# Shaping a nanobody against an archaeal DUF1937 protein

A phenylalanine on a helix, with a second one a turn further along, marks the site studied here. It belongs to an archaeal DUF1937 domain-containing protein, of which the sequence below may be a single domain. The binder is a nanobody. All structures and effects come from a prediction model, and real binding may differ.

Target sequence: MIEYLATPYTHENPFIMDFRAAVSDIIAADLMRQGRVIFAPITMCHPLATKYKLPQDWKFWGKFDEEFIKICGKLLVITLKGWKESTGVTAEIKLAKKYEIPIEYIDPEPYIKL

Starting nanobody: QVQLQESGGGLVQAGGSLRLSCAASGSKYLPAGMGWYRQAPGKQRELLASITLTGSTTYADSVKDRFTISRDNAKNTVYLQINSLKPEDTAVYYCNSLFLRGGDDYEDYWGQGTQVTVSS

The two are predicted to dock like this:
């Protein structure tokens, strides 16, 4: 069963986008180390968007992400600050409900606390 | 209560090198990003280099072949190696960090600055 890992991403400050992508990568790696099958769209989209200047918003990535949500068995939502206001996370939660996919929330604090 | 303390500045001859350090204290969290800026008298503060949590770097064109940014997350410290120094590099060098604060916001913190003076 594929688990889709959602995190807030898009922000006007590029350092915050880099940070959000890094948190997604760290959590994805930890879950993979536990033997879980993770798809982390931010891990793929962030380097493509930054290196090749692709749009970074849901309008551009939404169809891509929806196709992966359709085939996943669980949506994982990283509750990193800003997640409730995130257009992408909000859309991903809505799609998970539409396709009757269970949602699990992940606390990022253990991964970012000194 | 986040505090940034720069060190490593000083007087150096043209062509020389310095290693600047910036130690962060007082945060519960790793910084989202860290950077180095400089400001010469009468000029605007200039971004020189930045580094992300996972080590990705960006440099201003004016310094990209001479300056190197790095970070040590275990020491919560960022470094700027500044090589082949020229008199026009004379400035106060500042470290900057973005930290999560309470709520949904991020906050910039700045160090006090360290003077770099390059003599001809």
């Amino acid at each position: 069963m594929i688990e889709y890992l959602a995190t807030p991403y898009t922000h006007e400050n590029p350092f915050i986008m880099d940070f959000r992508a890094a948190v997604s990568d760290i959590i994805a790696a930890d879950l993979m180390r536990q033997g879980r099958v993770i798809f982390a769209p931010i891990t793929m989209c962030h380097p493509l968007a930054t290196k090749y200047k692709l749009p970074q918003d849901w309008k551009f990535w939404g169809k891509f992400d929806e196709e992966f949500i359709k085939i996943c068995g669980k949506l994982l939502v990283i509750t990193l600050k800003g997640w409730k206001e995130s257009t992408g996370v909000t859309a991903e939660i809505k799609l998970a409900k539409k396709y009757e996919i269970p949602i699990e929330y992940i606390d990022p604090e253990p991964y970012i606390k000194l | 209560q986040v505090q940034l303390q720069e060190s490593g500045g000083g007087l150096v001859q043209a062509g020389g090198s310095l290693r600047l350090s910036c130690a962060a204290s007082g945060s519960k969290y790793l910084p989202a990003g860290m950077g180095w800026y400089r400001q010469a008298p009468g000029k605007q503060r200039e971004l020189l280099a930045s580094i992300t949590l996972t080590g990705s770097t960006t440099y201003a064109d004016s310094v990209k072949d001479r300056f190197t940014i790095s970070r040590d997350n275990a020491k919560n410290t960022v470094y700027l190696q500044i090589n082949s120094l020229k008199p026009e590099d004379t400035a106060v060098y500042y470290c900057n960090s973005l930290f999560l604060r309470g709520g949904d916001d991020y906050e910039d913190y700045w160090g006090q600055g360290t003077q770099v003076t390059v003599s001809s």

Numbering is sequential along each chain and follows no antibody scheme. Initially, the binder's CDR1 lies along the target's C-terminal end, forming backbone hydrogen bonds with I112 and L114. CDR2 and CDR3 meet the target helix bearing F15, I16, D18, F19 and A22. Each trial is compared with the reference, the best design so far.

## 1. Y29M

This CDR1 swap is predicted to diminish binding. The tyrosine rests against target E109, I112 and K113, whereas with methionine the complex cannot be placed reliably. A flexible chain may be a poor substitute for the broad ring, and Y29 stays.

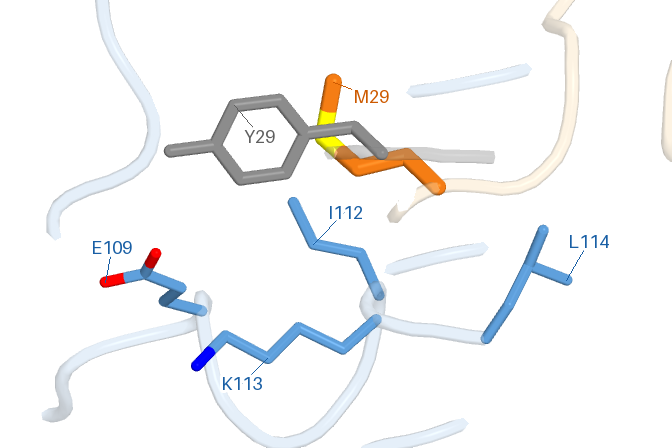
Y29M beside target E109, I112, K113 and L114, with the old side chain gray, the new one orange and target residues blue. Here and below, any dashes link polar atoms that lie close in one sampled model; a bond that most other predictions lack is treated as absent in the text.

## 2. S27T

Predicted binding is essentially unchanged by S27T in CDR1. Both residues only graze target L114, so the added methyl group probably has little to press against. The reference keeps serine.

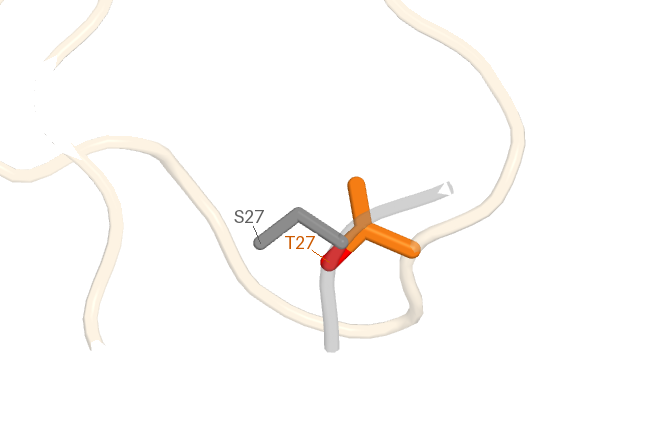
S27T, with no target residue near enough to draw.

## 3. R101L

Swapping arginine for leucine in CDR3 leaves predicted binding about level. Either side chain merely brushes target K81, and removing a positive charge near that lysine brings no evident benefit. R101 remains.

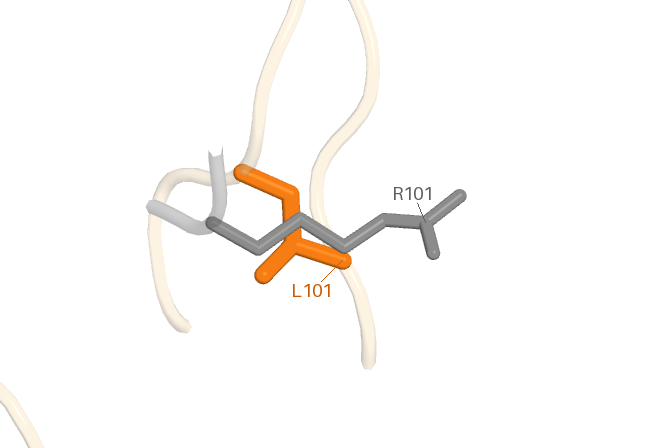
R101L, with no target residue within drawing range.

## 4. L100I

L100I, also in CDR3, is predicted neither to boost nor to diminish binding. Leucine lies against target F19, and isoleucine reaches I16 as well. This greasy patch seems to accept either shape, and leucine is retained.

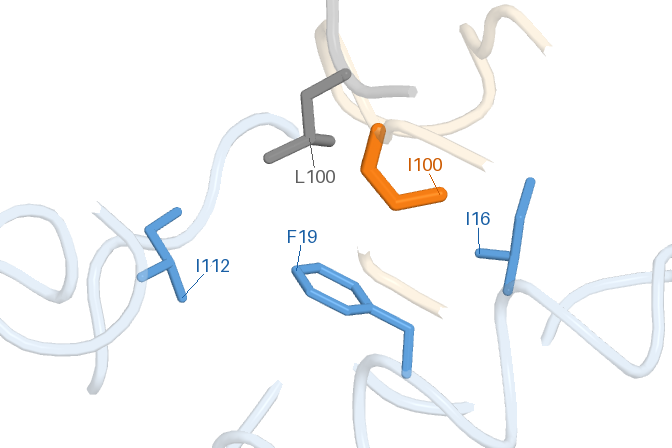
L100I with target I16, F19 and I112.

## 5. L98Q

Glutamine at CDR3 position 98 makes little difference to predicted binding. It keeps leucine's contact with target F15 and adds a hydrogen bond to N13. That bond may only repay the cost of taking a polar amide out of water. The swap is not adopted.

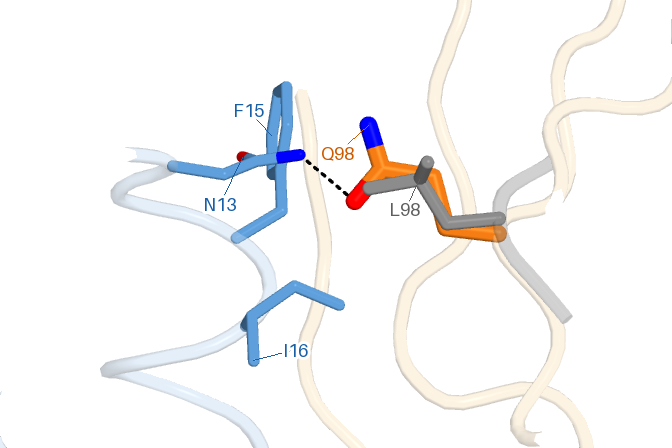
L98Q with target N13, F15 and I16.

## 6. L30D, D104F and Y106Q

Together, these swaps are predicted to diminish binding. In the reference, CDR1's L30 bonds to the backbone of target I112 and leans on L114. In CDR3, Y106 covers target I16 and F19, while D104 skims K81, G82 and E85. The variant yields no dependable pose. Putting charged or polar groups in place of two hydrophobic contacts is a plausible cause, but no swap is isolated, and all are dropped.

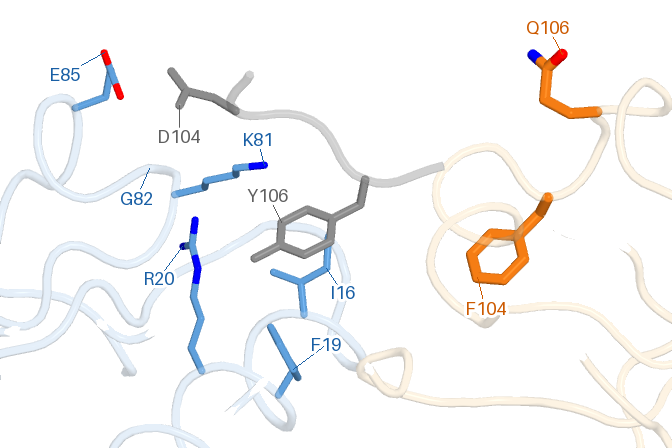
Y106Q and D104F laid onto the earlier design's pose, near target I16, F19, R20, K81, G82 and E85.

## 7. G103R

Predicted binding holds steady with G103R in CDR3. Like glycine, arginine has only a glancing contact with target K81, and its long side chain finds no partner. The starting design remains the reference.

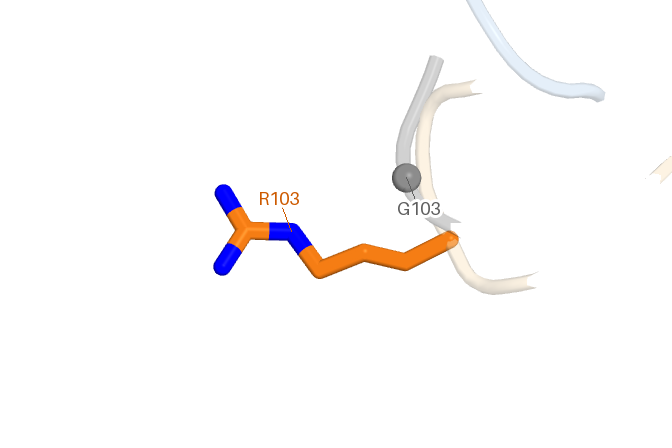
G103R, with no target residue close enough to show.

## 8. S56Y, T58E and G103D

This combination is predicted to boost binding and becomes the reference. In CDR3, D103 goes beyond glycine's faint contact, settling against target F19, R20, L80 and K81 and forming a salt bridge with R20. In CDR2, neither S56 nor T58 had a steady contact; Y56 now grazes target D18, H46 and P47, while E58 still has none.

Nearby, binder T52 gains contact with target F15, and both T52 and the L53 backbone form hydrogen bonds to D18. Charge pairing and a better seated CDR2 could each contribute, so no single swap earns the credit.

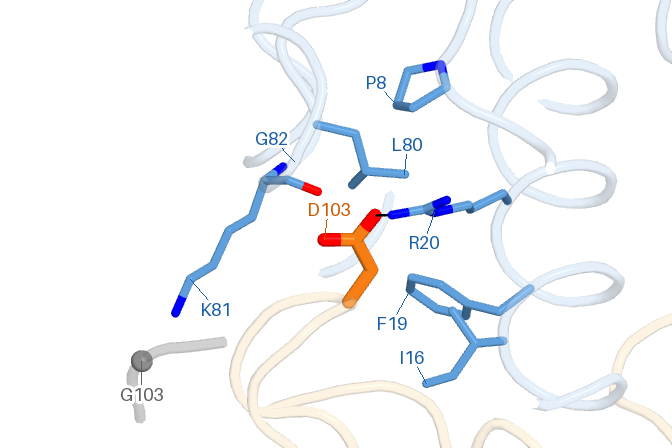
G103D, with the old binder laid onto the new pose, among target P8, I16, F19, R20, L80, K81 and G82.

## 9. L30I

With L30I in CDR1, predicted binding stays much the same. Isoleucine preserves the backbone bond to target I112 and the contact with L114, and also nestles against F19 and I112. Binder Y106 gains contact with F19, but L100 loses it, and D103 parts from target R20. These shifts may cancel, and L30 stays.

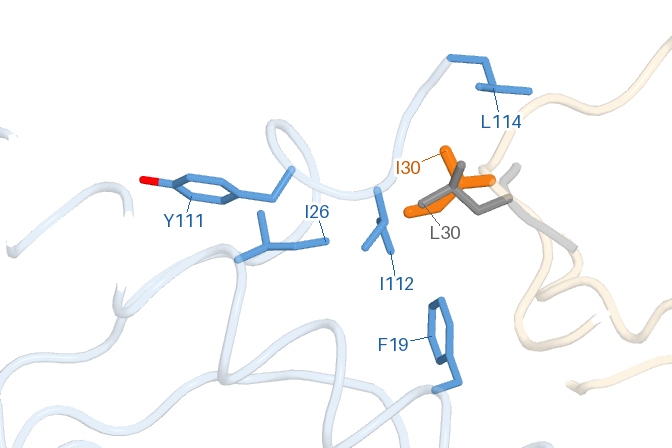
L30I with target F19, I26, Y111, I112 and L114.

## 10. P31I, T52L and D103N

The model predicts that these three swaps diminish binding. CDR1 position 31 has no steady contact before or after. In CDR2, L52 still lies on target F15 and D18 but cannot make threonine's hydrogen bond. In CDR3, neutral N103 loses the R20 salt bridge and only brushes K81, while binder D104 loses a hydrogen bond to target H11. Extra bulk at 52, lost polar contacts or a loop freed of its proline could be responsible. None of the swaps is kept.

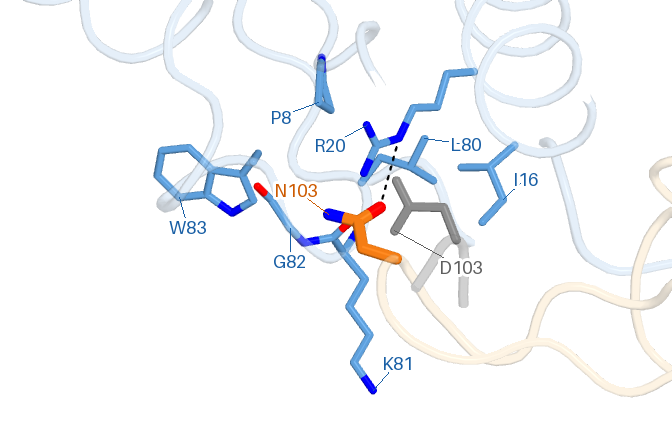
D103N among target P8, I16, R20, L80, K81, G82 and W83.

## 11. D103S

On its own, D103S has no appreciable effect on predicted binding. Serine gives up the R20 salt bridge and the surrounding packing, just skimming target K81 and G82. The bridge therefore looks dispensable, which weakens it as an explanation for trials 8 and 10. The reference retains D103.

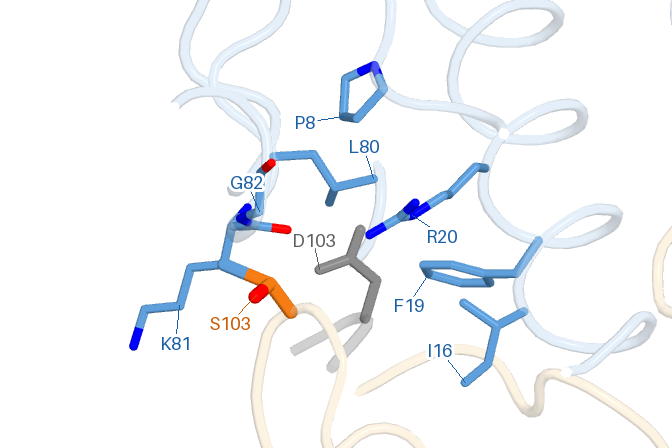
D103S among target P8, I16, F19, R20, L80, K81 and G82.

## 12. T52G

T52G in CDR2 is predicted to boost binding greatly, giving a new reference. Glycine surrenders threonine's hydrogen bond to target D18 and has scant contact with either D18 or F15. Yet binder Y56 and E58 now close onto F15, and L30 onto I112, although L98 leaves F15 and D103 loses packing with R20 and L80. Removing the side chain may make room, or permit a backbone shape, that lets the rest of CDR2 fit around F15.

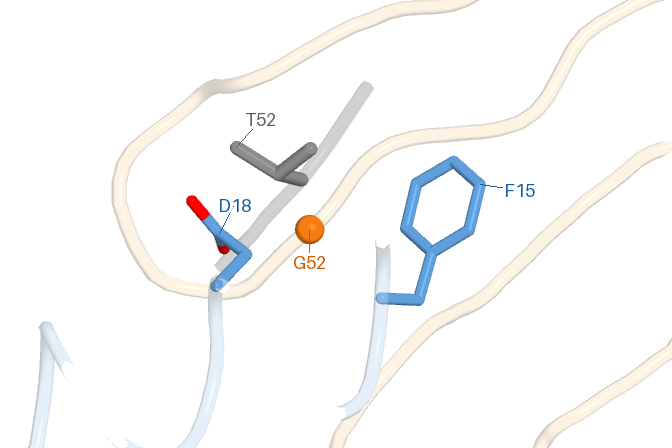
T52G with target F15 and D18.

## 13. G52S

Serine at the same position is predicted to diminish binding sharply. It presses on target D18, and the binder loses the contacts of Y56 and E58 with F15 and of L30 with I112. Even a small side chain apparently obstructs the fit that glycine allows, so bulk may also have mattered for leucine in trial 10. G52 stays.

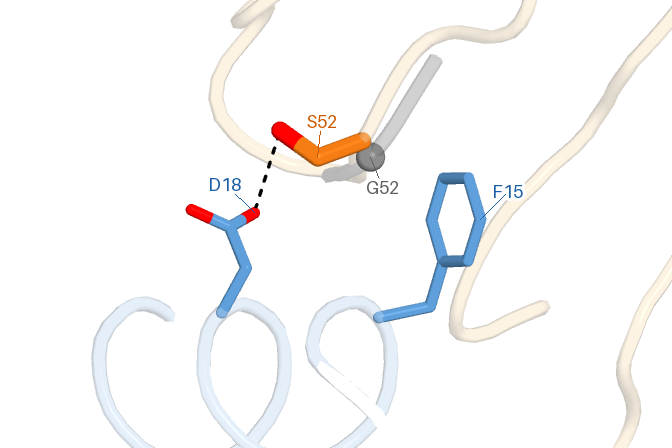
G52S with target F15 and D18.

## 14. L30Y, I51L and L100F

These swaps, one in each CDR, are predicted to diminish binding greatly. Y30 keeps leucine's contacts with target I112 and L114 and adds K113. Position 51 remains marginal to target F15. F100 lies against I16 and F19, where leucine had only grazed F19, and binder T54 gains target A21. These added contacts do not explain the loss. The larger rings may strain the fit, but none is tested alone, and the reference stands.

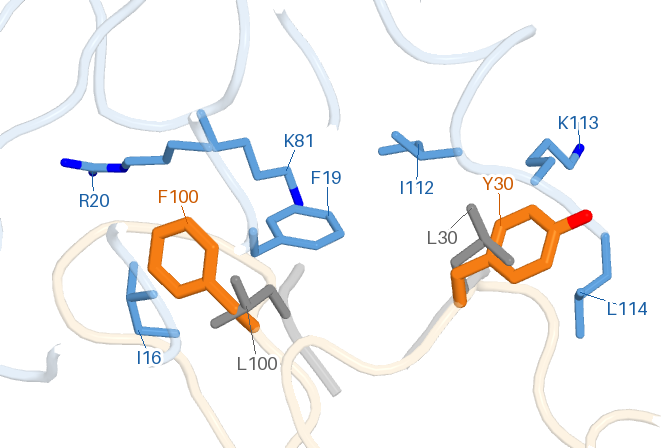
L30Y and L100F with target I16, F19, R20, K81, I112, K113 and L114.

## 15. L98F

Phenylalanine at CDR3 position 98 is predicted to boost binding and is carried forward. Leucine in the reference contacts target I16, whereas the new ring meets F15, plausibly offering a broader surface than leucine or glutamine can. Binder T54 gains target A21 and H46, and the D103 backbone bonds to H11. Meanwhile, binder Y29 loses its packing on E109, and A32 its packing on F19.

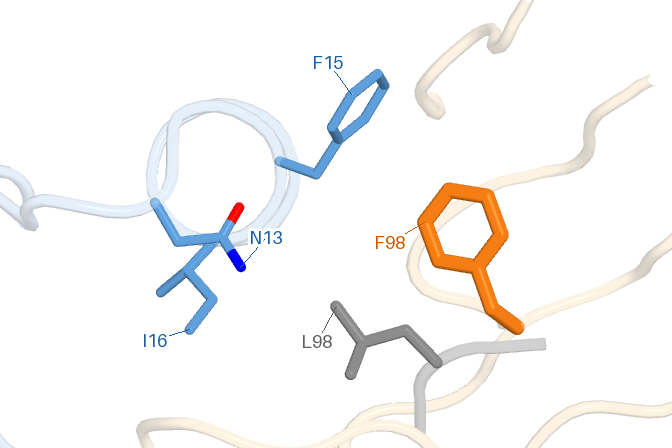
L98F with target N13, F15 and I16.

## 16. L100I

Repeated in this background, L100I again leaves predicted binding about where it was. Both isomers rest on target I16 and F19. Binder A32 regains F19, while Y56 loses target T50 and D103 its backbone bond to H11. Leucine is kept.

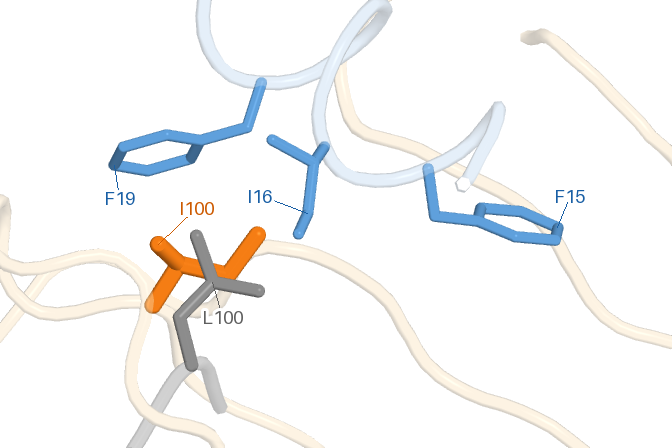
L100I with target F15, I16 and F19.

## What the predictions favor

The best design comes from trial 15 and carries T52G, S56Y, T58E, L98F and G103D. Its interface is modelled with confidence, and it is predicted to bind far better than the starting nanobody.

Final nanobody: QVQLQESGGGLVQAGGSLRLSCAASGSKYLPAGMGWYRQAPGKQRELLASIGLTGYTEYADSVKDRFTISRDNAKNTVYLQINSLKPEDTAVYYCNSFFLRGDDDYEDYWGQGTQVTVSS

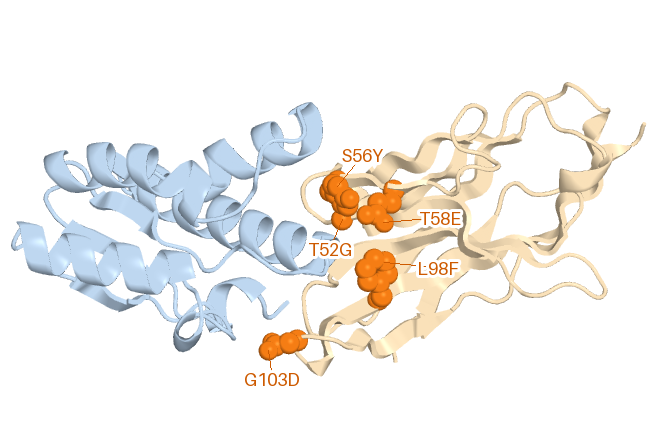
The final complex, with the target pale blue, the binder pale orange and side chains that differ from the start as orange spheres.

The predictions favor enclosing target F15 with binder S50, Y56, E58 and an aromatic ring at 98, with glycine at 52 apparently permitting the fit. Next to it, target D18 takes hydrogen bonds from the L53 backbone and from T54. Target I16 and F19 suit leucine or isoleucine at binder position 100, while the D103 backbone and Y106 bond to target H11 and N13.

At the target's C-terminal end, the favored arrangement keeps the backbone bonds from binder K28 and L30, with tyrosine at 29 and leucine or isoleucine at 30. The swaps tried singly at 27, 101 and 103 make little difference.

The clearest things to avoid are a side chain at 52 and methionine at 29. Polar replacements at 30 and 106, and aromatic rings at 30 and 100, are also suspect, though they fared poorly only in combination.